Tuning a nanobody against a hemerythrin family protein

The target is a hemerythrin family protein from Acidobacteriota. The site is a mostly helical surface with adjoining loops, mixing charged side chains with hydrophobic ones. The binder is a nanobody, numbered sequentially along its chain rather than by an antibody scheme. All structures and binding effects here are computed, and none is a laboratory measurement.

The target sequence is: MPMAPWSSQFETGLELIDAQHRMLFDLLNELDAAVAEGSSAQKVEEGLARVARQSIRHFQSEETHMKALAYPARVRHAEEHHHLILQVRSIQYLQAKGEPVTAEVTEFLTDWFDHHIREADMDYVAYAKVLPQMP

The starting nanobody is: QVQLVESGGGSVQAGGSLRLSCAASGVTSSIRILGWFRQAPGKQREFVAAIIWRDGEPYYADSVKGRFTITRDNAKNTMYLQMDSLKPEDTAVYYCNAITLDSSLRVIQYWGQGTQVTVSS

The two are predicted to dock like this:
Amino acid sequence: MPMAPWSSQFETGLELIDAQHRMLFDLLNELDAAVAEGSSAQKVEEGLARVARQSIRHFQSEETHMKALAYPARVRHAEEHHHLILQVRSIQYLQAKGEPVTAEVTEFLTDWFDHHIREADMDYVAYAKVLPQMP
Amino acid sequence: QVQLVESGGGSVQAGGSLRLSCAASGVTSSIRILGWFRQAPGKQREFVAAIIWRDGEPYYADSVKGRFTITRDNAKNTMYLQMDSLKPEDTAVYYCNAITLDSSLRVIQYWGQGTQVTVSS
């Protein structure tokens, strides 16, 4: 069973965002499988790098959209994104110094995205969906 | 379904203060954002302030920053708008607004009936 199975509870109804969330979970599951199989450090490093790149692309898409909408909480939402990226960079740094990426790391990343999507992303999405109805 | 009831409007001289309340009832667990809008005669309804319900973070229109404070009482499902240093241009009907997201990811917007605020020079 994948650690982060895709679920309809992550669907926002925003096509680009949903596609990026699905890609991100696919990458997280690939990383988790590589860690669980005891794959080479190089394979795990490449998997983590793909998660990092997809995360940055996805956060950029959300932040651009929130700015275009003048979403009131856009700055605080972007701070959550920044904090995750710093943590991912720290994990990448430690791995480059020889620290193995463990299942605790993949669990942390999966839990972070689960929570972020269900809470902060849904607040932004609710705002985005109501804007055509506002005076 | 969510119902919103405003209270606390009235008349005040310029420089005075008022405190508005908005009590939410019904399926309040679905609320994501609570806020205040206002509409002066002959003008469009405009944003005043909002709170992101999960963490209580407040956000304000530039025209009210530093004068208005939005807060919440999570236990009572009530938000408040403390309006200080009121100006005649703050005269409007003030509306409570809720943005909700249900378990089927439907977004629904609810409005209160509005409360009149009148600021005399």

Each variant is made from the best design so far, called the parent, and compared with it. Mutations are always in the nanobody.

In CDR1, R32 forms a salt bridge with the target's D123 and rests against A126. How does R32T rate as a change to binding? It is predicted to be harmful. The variant has no reliable docked position, probably because short, neutral threonine cannot replace arginine's reach to the aspartate.

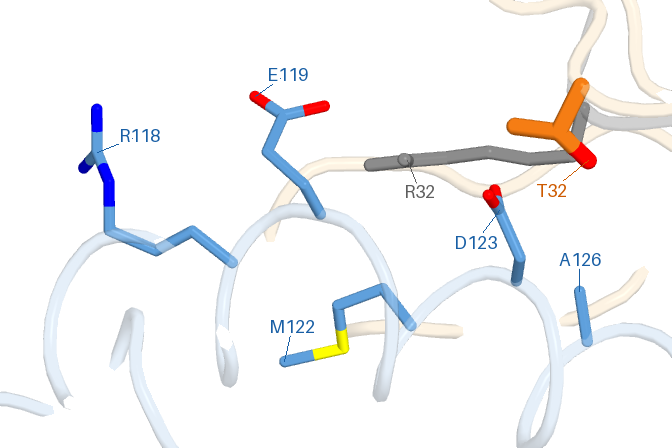
R32T is shown near target residues E119, M122, D123 and A126, with the old side chain gray, the new one orange and the target's residues blue. Throughout, dashed lines are the polar contacts of just the one model drawn; the text follows the consensus of the predictions, so the two can differ.

R54, in CDR2, forms salt bridges with the target's E80 and D123 and lies against E119 and A120, close to the like-charged R76. Does R54N reduce affinity? Yes, predicted affinity falls, and no convincing pose emerges. Asparagine can make hydrogen bonds, but it likely lacks the length and charge to link these acids.

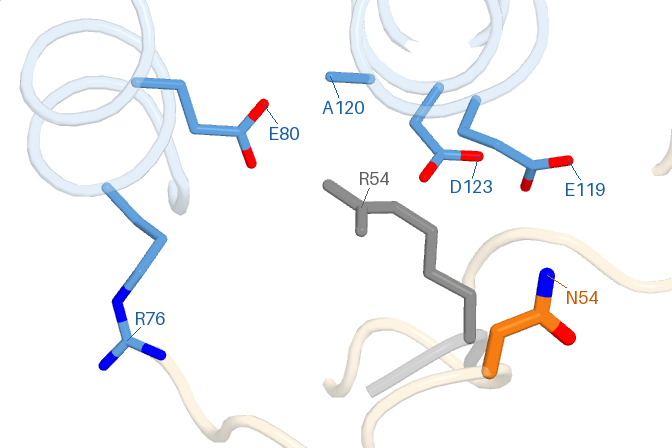
R54N is shown with target residues R76, E80, E119, A120 and D123.

R54S puts serine in place of that same acid-bridging arginine. Does this variant show enhanced affinity over the parent? No, its computed affinity is diminished, and its placement is again uncertain. Both neutral replacements remove any repulsion from the target's R76, so the salt bridges appear to outweigh that cost.

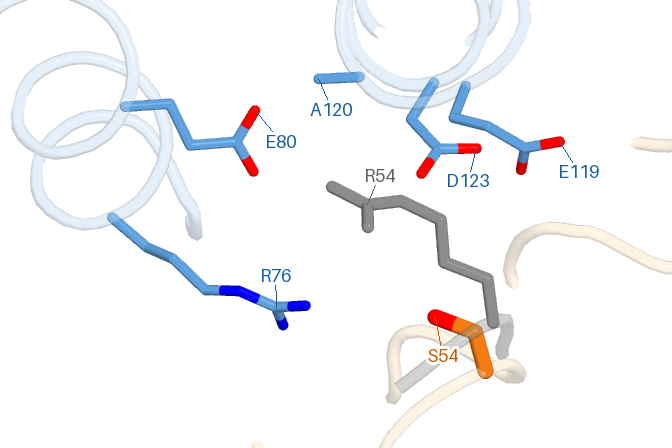
R54S is shown with target residues R76, E80, E119, A120 and D123.

N97, at the base of CDR3, has no lasting contact with the target. How does N97Y bind compared with the parent? It is predicted to bind more weakly, with no dependable pose. There is no lost contact to explain this, though a bulky ring might crowd the base of the loop.

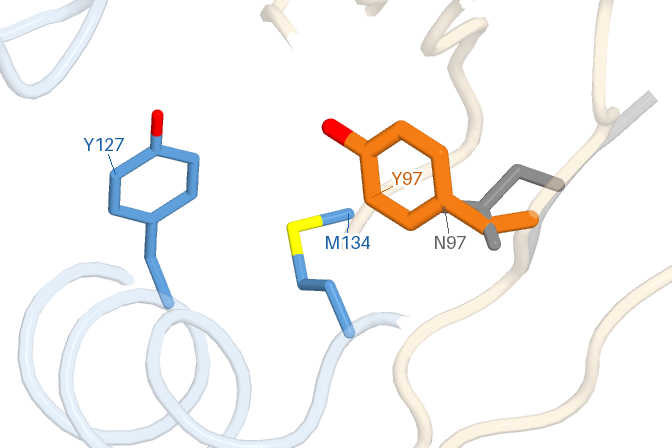
N97Y is shown with target residues Y127 and M134.

Y59, in CDR2, leans on the target's loop residues P72 and A73. What is the verdict on Y59V? It is predicted to be highly beneficial, and the variant becomes the parent.

The valine only grazes the target's P72, Y127 and L131, but contacts shift elsewhere. The binder's R32 gains the target's M122, and I33 gains A126 and L131. The binder's R45, E57 and I99 lose touch with P135, R76 and A126, respectively. The benefit may come from the nanobody settling differently, more than from valine itself.

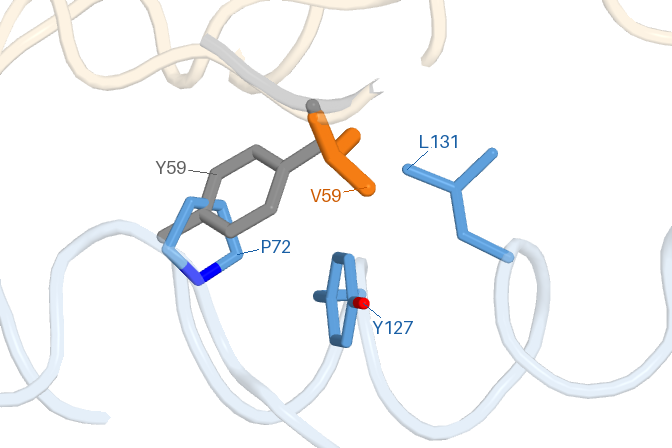
Y59V is shown with target residues P72, Y127 and L131.

In this parent, R32 pairs with the target's D123, hydrogen-bonds to the backbone of R118 and lies along M122 and A126. Does R32P lower affinity? Yes, predicted affinity drops sharply, and the complex has no well-defined arrangement. Like threonine, proline cannot supply arginine's long polar reach, and it may also distort CDR1.

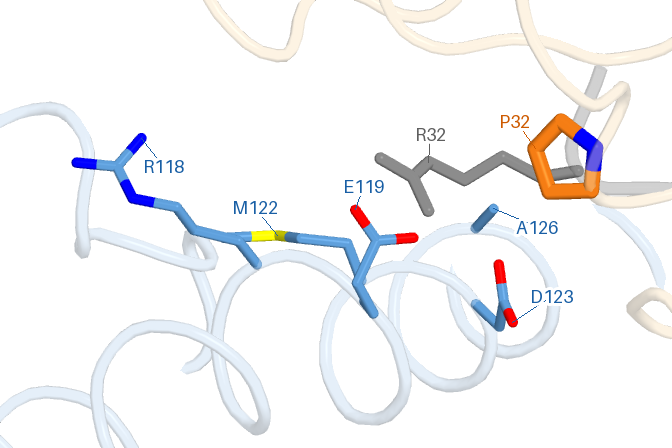
R32P is shown with target residues R118, E119, M122, D123 and A126.

R54 now forms a salt bridge with the target's E80 and sits against E119 and A120. Is affinity enhanced by R54K? No, it is predicted to be greatly diminished, and no reliable pose is found. Lysine keeps the positive charge, so the site probably also depends on arginine's broad, flat guanidinium group, which donates hydrogen bonds in several directions.

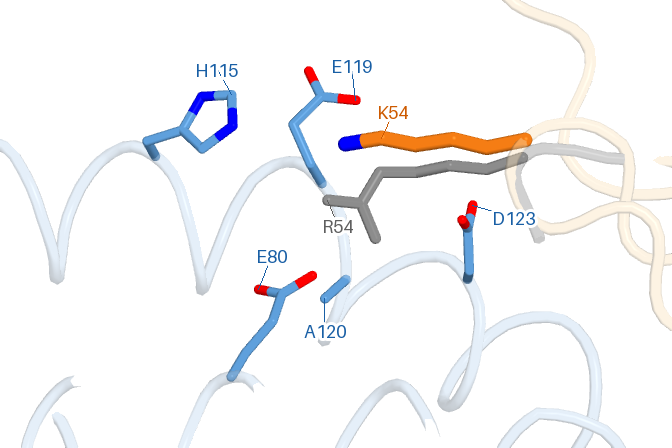
R54K is shown with target residues E80, H115, E119, A120 and D123.

I99, in CDR3, makes a hydrophobic contact with the target's V130. How does I99L compare with the parent? It binds more weakly in the model. Leucine still touches V130, so the contacts do not explain the loss. Isoleucine's branch near the backbone may simply fit better.

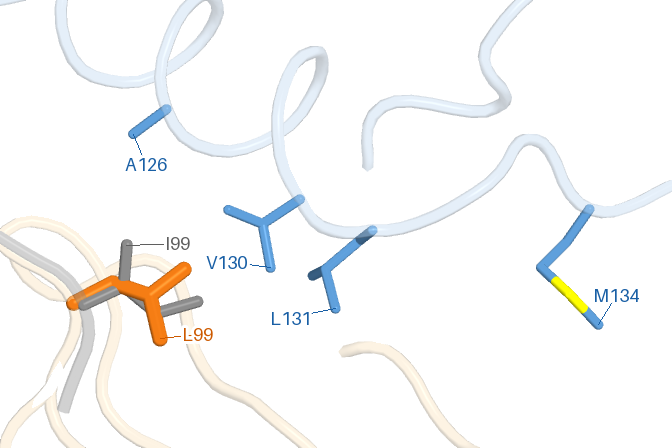
I99L is shown with target residues A126, V130, L131 and M134.

I33, in CDR1, nestles against the target's A126, Y127 and L131. L105, in CDR3, touches the target's E11, T12 and M122 and makes a backbone hydrogen bond to K129. How does I33P+L105V rate? The pair is predicted to be very harmful, leaving the docking unresolved. Proline could bend CDR1 and valine could fall short of leucine's partners, but their effects cannot be separated.

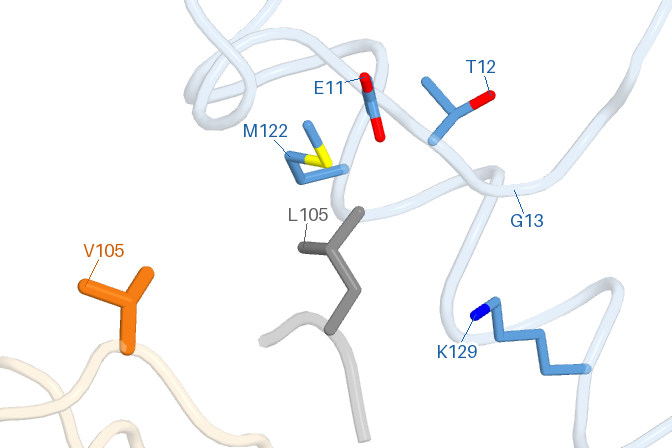
L105V is shown with target residues E11, T12, G13, M122 and K129.

I52, in CDR2, sits against the target's Y71, P72, A73 and D123. Does I52P reduce affinity? Yes, computed affinity falls steeply, with no trustworthy pose. Proline offers less hydrophobic surface and lacks a backbone NH, so it may spoil both the packing and the shape that presents the nearby R54.

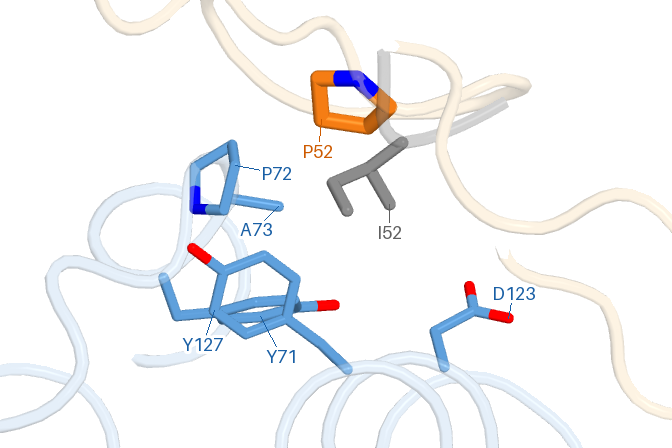
I52P is shown with target residues Y71, P72, A73, D123 and Y127.

I52P+I99S combines that substitution with serine in place of the isoleucine touching the target's V130. Does the pair bind better than the parent? No, predicted binding is much weaker, and the pose remains uncertain. I52P alone already causes a large loss, so this says little about serine at position 99.

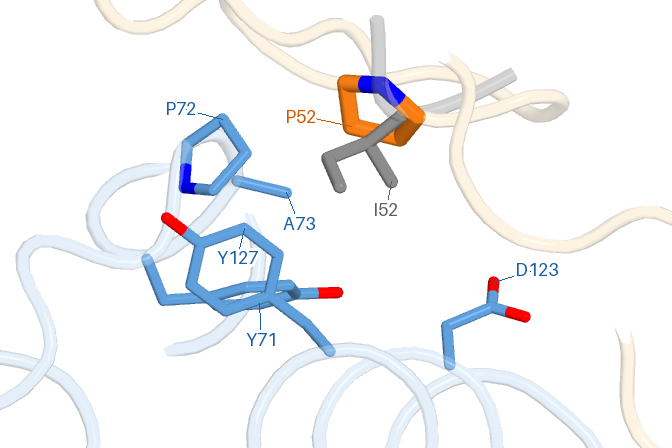
I52P is shown with target residues Y71, P72, A73, D123 and Y127.

T100, in CDR3, makes no persistent contact with the target. How does T100K bind relative to the parent? It is predicted to bind more tightly, and it is carried forward.

The lysine makes no persistent contact either. The binder's E57 regains the target's R76, while I33 and F47 lose L131 and L101 loses M122. These shifts offer no clear explanation, although an indirect effect on loop shape or overall charge is possible.

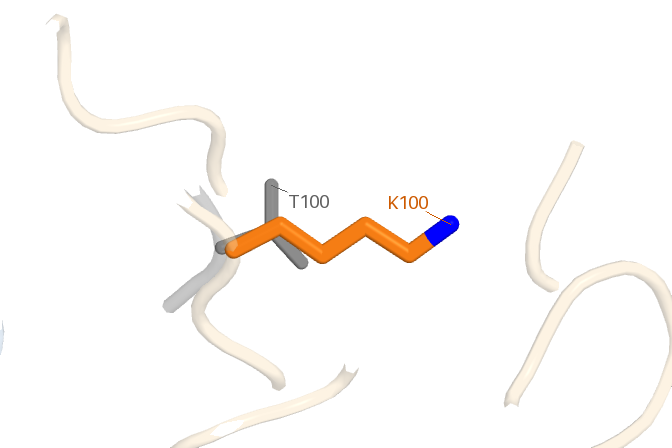
T100K is shown in close-up, with no target residue near enough to be drawn.

D55, in CDR2, touches the target's A73 and R76 but lies near the like-charged E80 and D123, while the binder's V59 contacts P72. How does D55G+V59Y rate? It is predicted to be beneficial, and both mutations pass into the new parent.

Glycine just brushes the target's R76, and the restored tyrosine meets P72 and M134. The binder's L101 gains the target's V125, E57 loses its packing against R76, and R54 sits near R76 again. Removing a negative charge beside the target's acids plausibly helps, but neither mutation is tested alone here. Since Y59V helped earlier, the better residue at 59 may depend on its surroundings.

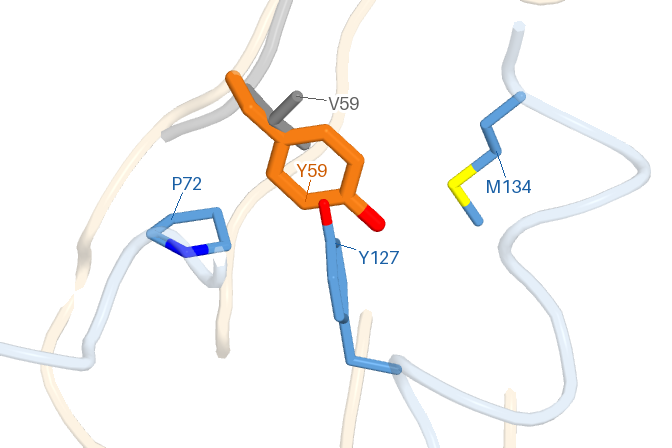
V59Y is shown with target residues P72, Y127 and M134.

R54 once more bridges the target's E80 and D123 and rests on A120. Does R54H weaken binding? Yes, predicted affinity decreases greatly.

Histidine keeps the A120 contact, hydrogen-bonds to E80 and makes a backbone hydrogen bond with D123, but the salt bridges are gone. The binder's R32 gains packing on D123 while losing its bond to the E119 backbone, and L101 and L105 lose the target's V125 and M122, respectively. Taken together, the substitutions at 54 suggest that both arginine's charge and its shape matter.

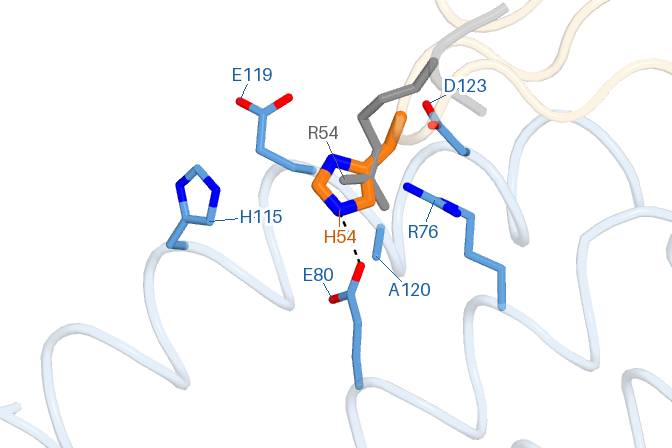
R54H is shown with target residues R76, E80, H115, E119, A120 and D123.

G55 makes only glancing contact with the target's R76. Does G55V enhance affinity? No, computed affinity is comparable, and the parent stays.

Valine rests against R76, and the binder's R32 gains a salt bridge with E119 and packing on D123. The binder's I52 loses the target's A73, and R54 is no longer close to R76. Position 55 apparently has room for a small neutral side chain and does not need glycine's flexibility.

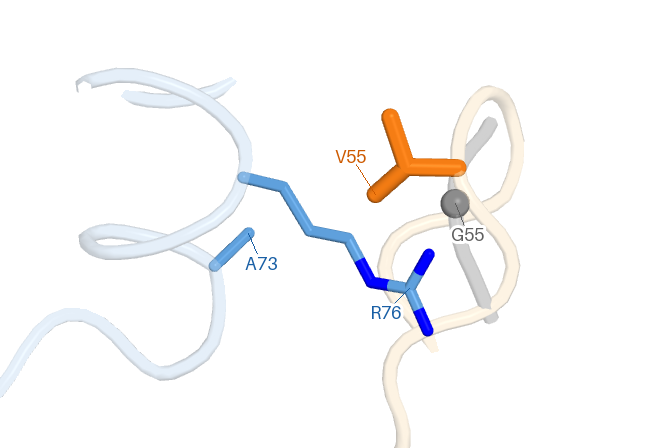
G55V is shown with target residues A73 and R76.

The best design overall is the D55G+V59Y variant. With tyrosine back at 59, it differs from the start only by D55G+T100K, yet it is predicted to bind far better, with a confidently modelled interface.

Its sequence is: QVQLVESGGGSVQAGGSLRLSCAASGVTSSIRILGWFRQAPGKQREFVAAIIWRGGEPYYADSVKGRFTITRDNAKNTMYLQMDSLKPEDTAVYYCNAIKLDSSLRVIQYWGQGTQVTVSS

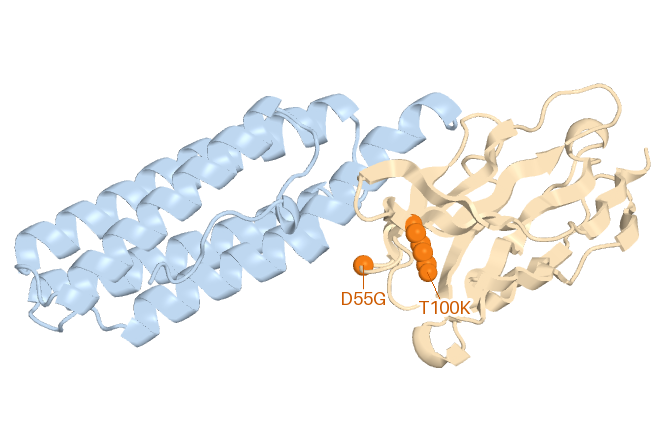
The final complex is shown with the target pale blue, the binder pale orange and the side chains that differ from the start as orange spheres.

So what does this target want from a binder? Above all, the predictions favor arginines at 32 and 54. R32 pairs with the target's D123 and hydrogen-bonds to the backbone of R118 and E119, while R54 bridges E80 and D123. Every replacement tried at either position lowers predicted affinity, even lysine at 54.

Around them, the predictions favor hydrophobic packing. I52 covers the target's Y71, P72 and A73, and I33 meets A126 and Y127. I99 rests on the target's V130, where it does better than leucine. L101, L105 and V107 extend the interface across the target's T12, M122, V125, A126, K129 and V130, though none is tested alone.

At the edges, the predictions favor lysine at 100, for unclear reasons, and are consistent with keeping 55 neutral beside the target's acids. Position 59 can hold valine or tyrosine, depending on context. They argue against proline at 32 or 52, the I33P+L105V pair and tyrosine at 97.